Client: The target is a DUF1801 domain-containing protein from Actinomycetota: MRSSAETVEDYLAELDDDRRDAIEEVRDVIVANLPEGFVETMNWGMIAYEVPLATFPDTYNGQPLMLAALASQKRHMAVYLSAIYADPELDEWFRSDYSATGKRMDIGKSCVRFTSLDDLPLDLVGEAIAKVSVNEFIDLYGRR

The starting design is an 89-residue minibinder: QTEEEEEQEEEDEEVNEELLKEFEAGLAKMDPSDALIDVGMLISFHASVGGKVSEKLLLHVISVAKEAGETEFYNEFSALYEKQKAENQ

Computed backbone of the complex, before any changes:
Amino acid sequence: MRSSAETVEDYLAELDDDRRDAIEEVRDVIVANLPEGFVETMNWGMIAYEVPLATFPDTYNGQPLMLAALASQKRHMAVYLSAIYADPELDEWFRSDYSATGKRMDIGKSCVRFTSLDDLPLDLVGEAIAKVSVNEFIDLYGRR
Amino acid sequence: QTEEEEEQEEEDEEVNEELLKEFEAGLAKMDPSDALIDVGMLISFHASVGGKVSEKLLLHVISVAKEAGETEFYNEFSALYEKQKAENQ
């Protein structure tokens, strides 16, 4: 069931200690690499990194354009990376560099599932977050 | 129909086939609610940028959301389904 938390702090407070520690560490990496103009908020019952509707309101479904999201789910944690999803070259780069780490990979279309931080290459996640500025993201995806 | 519209339709079809595959794989190995979150994020992103989400995929995620008692997912996907359906008429 999705979290009803309205703030990231309330979301983190809901988590068991091990899950909270892991999610906070991934959150720290994302925030440290987040280009200016994206905002951290709660959406879809998870921590979301979005272009605010005030900045780009013209989305088909009324949802902000989402760069990334971070969640603790029942059996795993997940990082969602929309830029990877939408760009085959970025997808190939991310999968290739991830594979090169030798870490266990559980990568869907644009989500990375992990049960331990040992399985998640934090530097690579930071690189993925920093890949595209907010203006480049809007230019690539906001004009469909 | 222009060449740009034909290219967009082909991209949408490929995206929709991938999302359906991911959703079905997720349902096979995780709780329906977690699988709905994974695919629902991608559906929402695709829709937000103007991509079409197939009727097959939307009806599937709506059905699973109803059975799992995921009322917010059910409402969100149903609204998208009705919006797209109204525009095709």

How does it sit?

Consultant: All structures and binding effects here are predictions, not measurements. Binder helix 2 supplies much of the interface. Its M41 lies against target W44, M46, M66 and Y80, its F45 sits by target S82 and Y85, and its D38 hydrogen-bonds to target Y80 and pairs with target R113. Helices 1 and 4 add flanking contacts. Each variant is made from, and compared with, the best design so far, called the template.

Client: What do the substitutions M30E, in a loop, and A47V, in helix 2, do?

Consultant: They are predicted to be harmless but bring no gain, so the template stays. Methionine rests on target R113, whereas glutamate only grazes it, despite their opposite charges. Valine keeps alanine's contact with target N61.

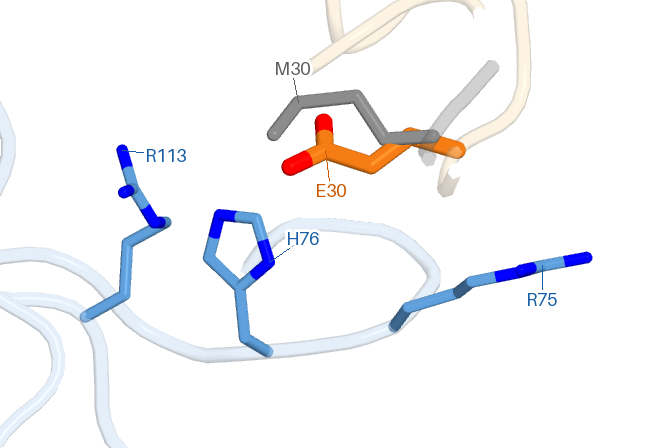
M30E is shown with the old side chain gray, the new one orange, and target R75, H76 and R113 blue. The close-ups each come from a single predicted structure, whose polar contacts are dashed; a bond that most other predictions lack is treated as absent in the text.

Client: And D34Q in helix 2, with G51E in a loop?

Consultant: This variant is far inferior by the score. Binder D34 originally hydrogen-bonds to the backbone of target K74, while binder G51 brushes target R144. The variant cannot be placed reliably, so contacts cannot tell us which substitution is responsible.

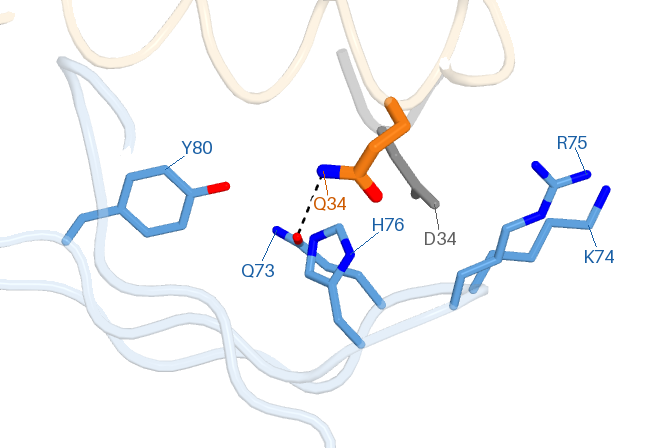
D34Q is shown with target Q73, K74, R75, H76 and Y80.

Client: How about S48Q and V49Y, toward the end of helix 2?

Consultant: The pair is predicted to be helpful and enters the template. Glutamine trades serine's backbone hydrogen bond with target Y60 for one to the target M66 backbone, and lies against target L65. Tyrosine keeps valine's contact with target Y141, leaves target R144 and reaches target A86. The longer side chains may fill this region better.

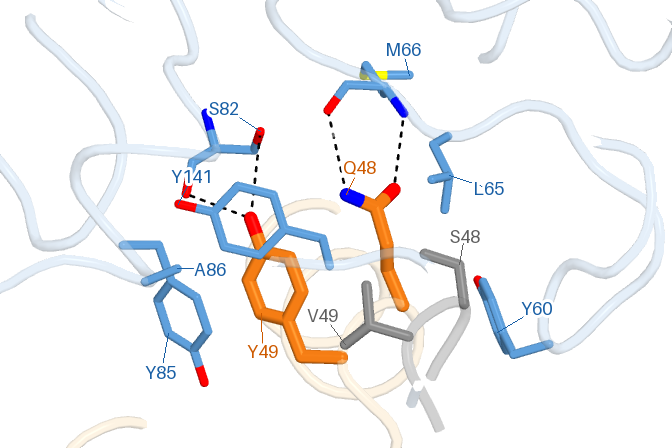
S48Q and V49Y appear with target Y60, L65, M66, A86 and Y141.

Client: What about I37V with F45L, in the same helix?

Consultant: By the score it is a tie, and the template stays. Valine touches target Q73 as isoleucine does. Leucine retains target M66, S82 and Y85 but loses Y80 and S110, suggesting that a somewhat smaller hydrophobic group can serve here.

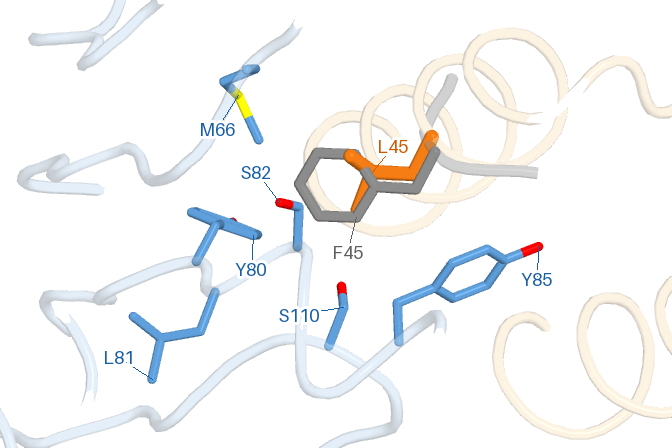
F45L is shown among target M66, Y80, S82, Y85 and S110.

Client: And D34N with L42E, also in helix 2?

Consultant: Together they are predicted to be harmful. Asparagine keeps the hydrogen bond to the target backbone at K74 but loses the one at R75. Glutamate gains backbone bonds to target K109, S110 and C111, yet gives up leucine's packing against target Y85. Those bonds may not repay the cost of partly burying a charge.

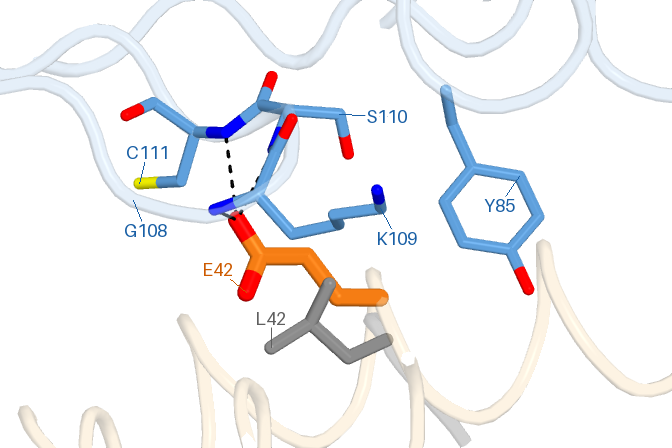
L42E appears beside target Y85, K109, S110 and C111.

Client: What happens with D31W, in the loop before helix 2, and D38W?

Consultant: The predicted harm is large. In the template, binder D31 forms a salt bridge with target K74, and binder D38 engages target Y80 and R113. Tryptophans remove both charges and add bulk, a plausible cause, though no dependable bound structure emerges to show new contacts.

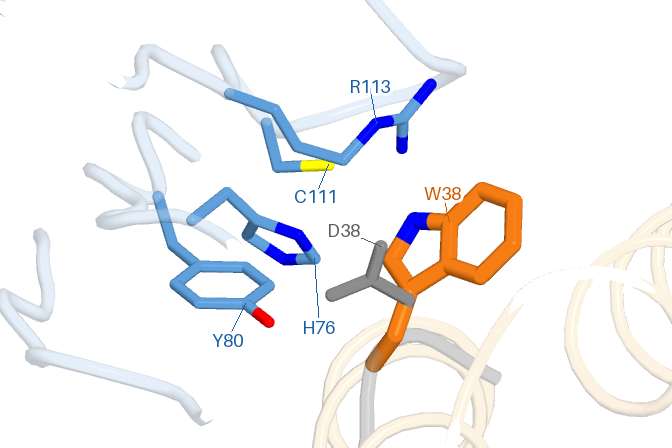
D38W is shown with target H76, Y80, C111 and R113.

Client: How does D31G with M41Q fare?

Consultant: It is far inferior by the score. Glycine loses the salt bridge to target K74 and may loosen the loop. Glutamine still touches target M46, M66 and Y80, but its polar amide probably suits that hydrophobic patch less than methionine does. Either substitution could dominate.

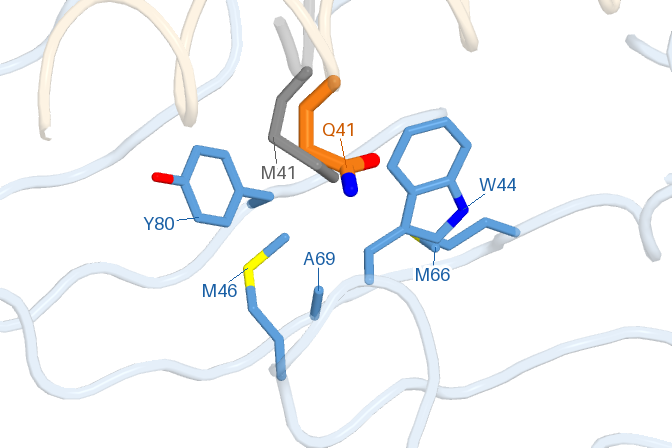
M41Q appears among target W44, M46, M66, A69 and Y80.

Client: And D38N with F45Y?

Consultant: This variant is predicted to be harmful. Asparagine preserves the hydrogen bond to target Y80 but, being neutral, forfeits the salt bridge to target R113. Tyrosine hydrogen-bonds to target S82 while losing phenylalanine's contacts with target M66, Y80 and S110. The new bond apparently does not offset these losses.

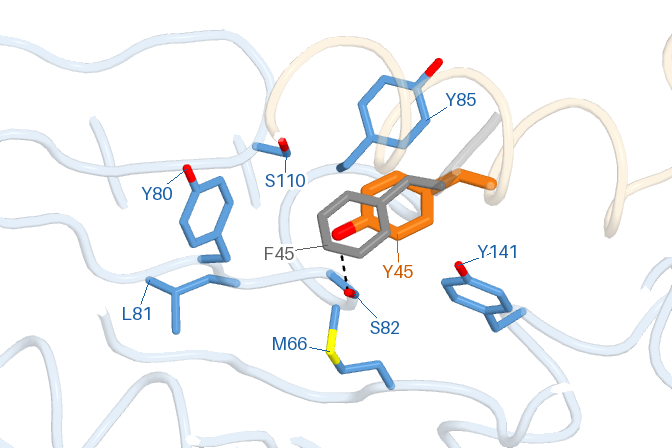
F45Y is shown with target M66, Y80, S82, Y85 and Y141.

Client: What of K29R, in helix 1, with L42R?

Consultant: By the score, it is inferior. Binder position 29 moves away from the like charge of target R113, but the arginine at 42 now approaches that same residue and loses leucine's contact with target Y85. The repulsion seems merely relocated, at the expense of packing.

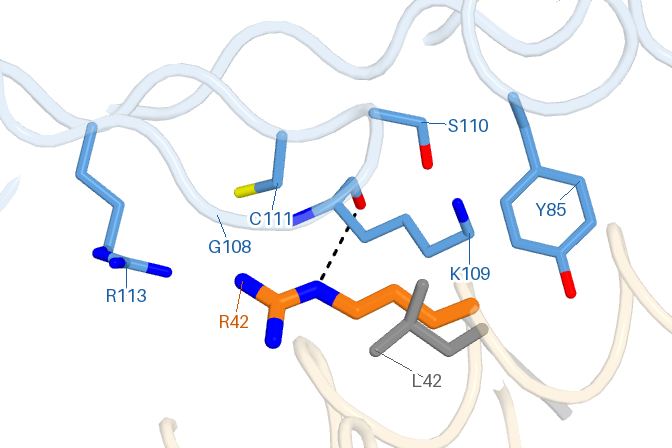
L42R appears beside target Y85, G108, K109 and R113.

Client: What do F45A and Q48L do?

Consultant: They are predicted to be very harmful. Of phenylalanine's partners, alanine keeps only target Y85, probably leaving a cavity. Leucine lies against target Y60, L65 and Y141, but cannot make glutamine's hydrogen bond to the target M66 backbone.

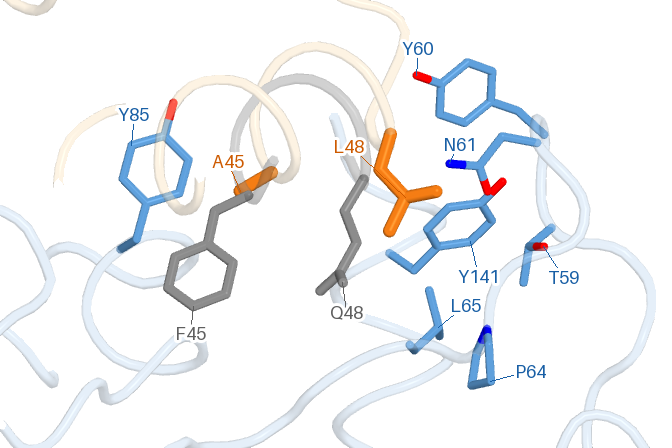
Q48L and F45A are shown with target Y60, L65, Y85 and Y141.

Client: And S44N with A47V, both in helix 2?

Consultant: This variant is superior by the score and becomes the template. Asparagine sits against target W44, as serine does, while position 47 shifts from target Y60 to N61. These modest differences do not clearly explain the gain. A47V also appears in an earlier tie, but with another partner and template, so neither substitution can take the credit.

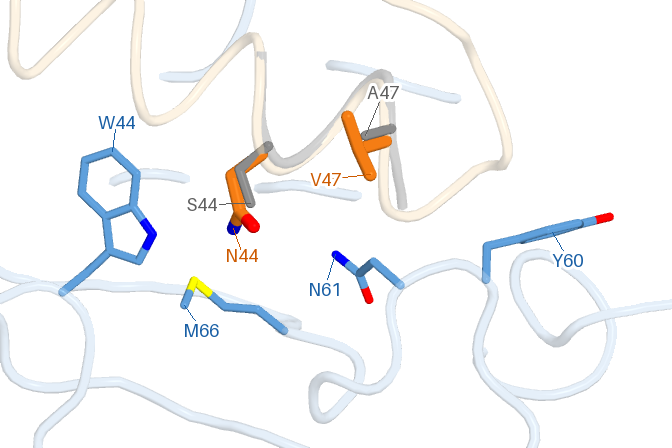
S44N and A47V appear with target W44, Y60, N61 and M66.

Client: How about E22W, in helix 1, with D34S?

Consultant: The prediction is that they are very harmful. Tryptophan lies against target G108, C111 and R113, but sacrifices glutamate's salt bridge to target R113 and hydrogen bond to the target K109 backbone. Serine loses aspartate's backbone bonds to target K74 and R75. This basic part of the target seems to prefer acidic partners.

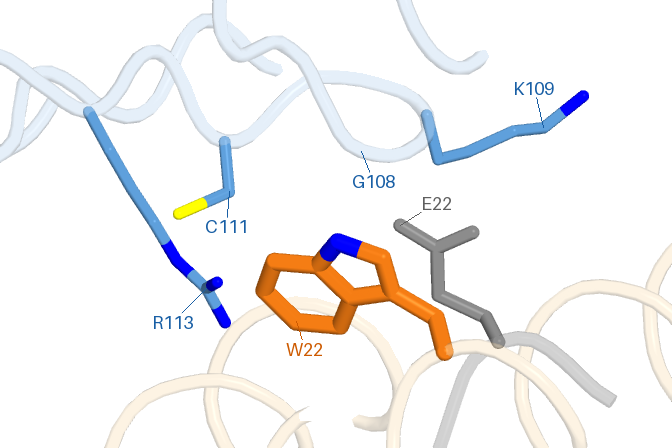
E22W is shown beside target G108, K109, C111 and R113.

Client: What happens with F45P and Q48K?

Consultant: The result is far inferior by the score. Proline keeps none of phenylalanine's steady contacts and, lacking a backbone amide hydrogen, may distort helix 2. Lysine still touches target L65, but hydrogen-bonds to the target backbone at P64 instead of M66.

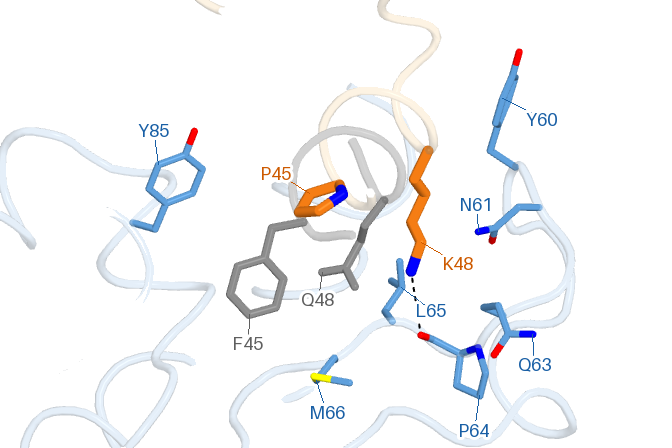
Q48K and F45P appear with target Y60, P64, L65, M66 and Y85.

Client: And Y49M, together with F73M in helix 4?

Consultant: The pair is predicted to be helpful, and both join the template. Binder M49 keeps the packing against target Y85, A86 and Y141 without tyrosine's hydrogen bond to the target S82 backbone. Binder M73 keeps target R2 but leaves target W44. Flexible methionines may fit more comfortably, though the contacts offer no clear explanation.

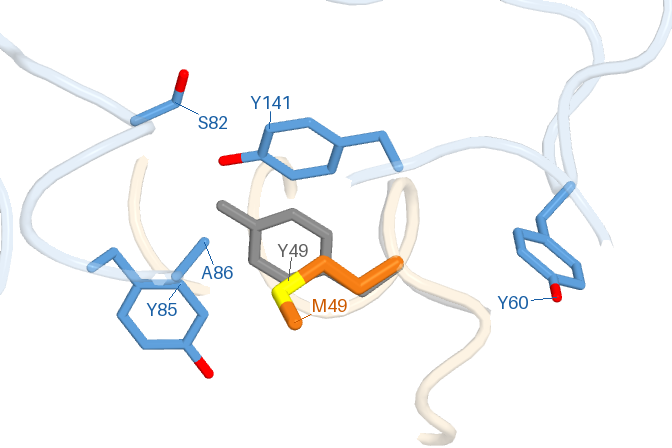
Y49M is shown with target S82, Y85, A86 and Y141.

Client: What about D34H with F45N?

Consultant: That variant is inferior by the score. The binder shifts, and neither new residue holds a lasting contact. Losing both aspartate's bonds to the target backbone and phenylalanine's hydrophobic packing probably removes anchors that position helix 2.

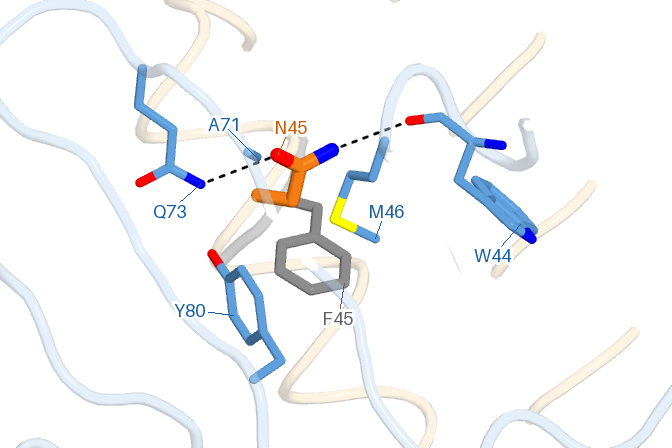
F45N is shown with the old binder laid onto the new pose, beside target W44, M46, A71, Q73 and Y80.

Client: And G40I with V47L, in helix 2?

Consultant: They are predicted to be harmless, with no advantage, so the template stays. Isoleucine reaches target W44, where glycine has no steady contact, while leucine loses valine's contact with target N61 and only skims target Y60. The gain and loss may cancel.

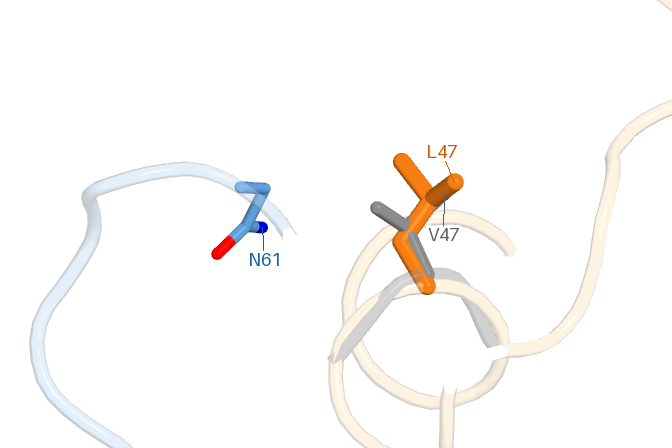
V47L appears beside target N61.

Client: Which design is best overall?

Consultant: The current template, far superior to the start by the score, carries S44N, A47V, S48Q, V49M and F73M: QTEEEEEQEEEDEEVNEELLKEFEAGLAKMDPSDALIDVGMLINFHVQMGGKVSEKLLLHVISVAKEAGETEMYNEFSALYEKQKAENQ

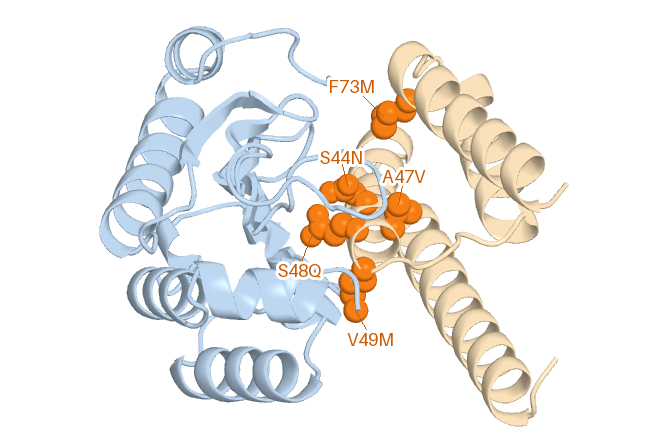
The final complex shows the target pale blue, the binder pale orange, and side chains that differ from the start as orange spheres.

Client: What does this target want from a binder?

Consultant: The predictions favor a helix with a hydrophobic face and acidic residues beside it, although paired substitutions leave individual roles inferred. Binder M41, L42, F45 and M49 cover the surface around target M66, Y80, Y85 and Y141, with leucine apparently tolerated at 45. Binder Q48 reaches the target M66 backbone, while binder N44 and V47 meet target W44 and N61. Among the binder's acids, D31 pairs with target K74, D38 pairs with target R113, and E22 and D34 hydrogen-bond to the target backbone.

The predictions disfavor removing those acids, putting polar or charged side chains at binder positions 41 or 42, and giving position 45 a tiny, polar or helix-breaking residue.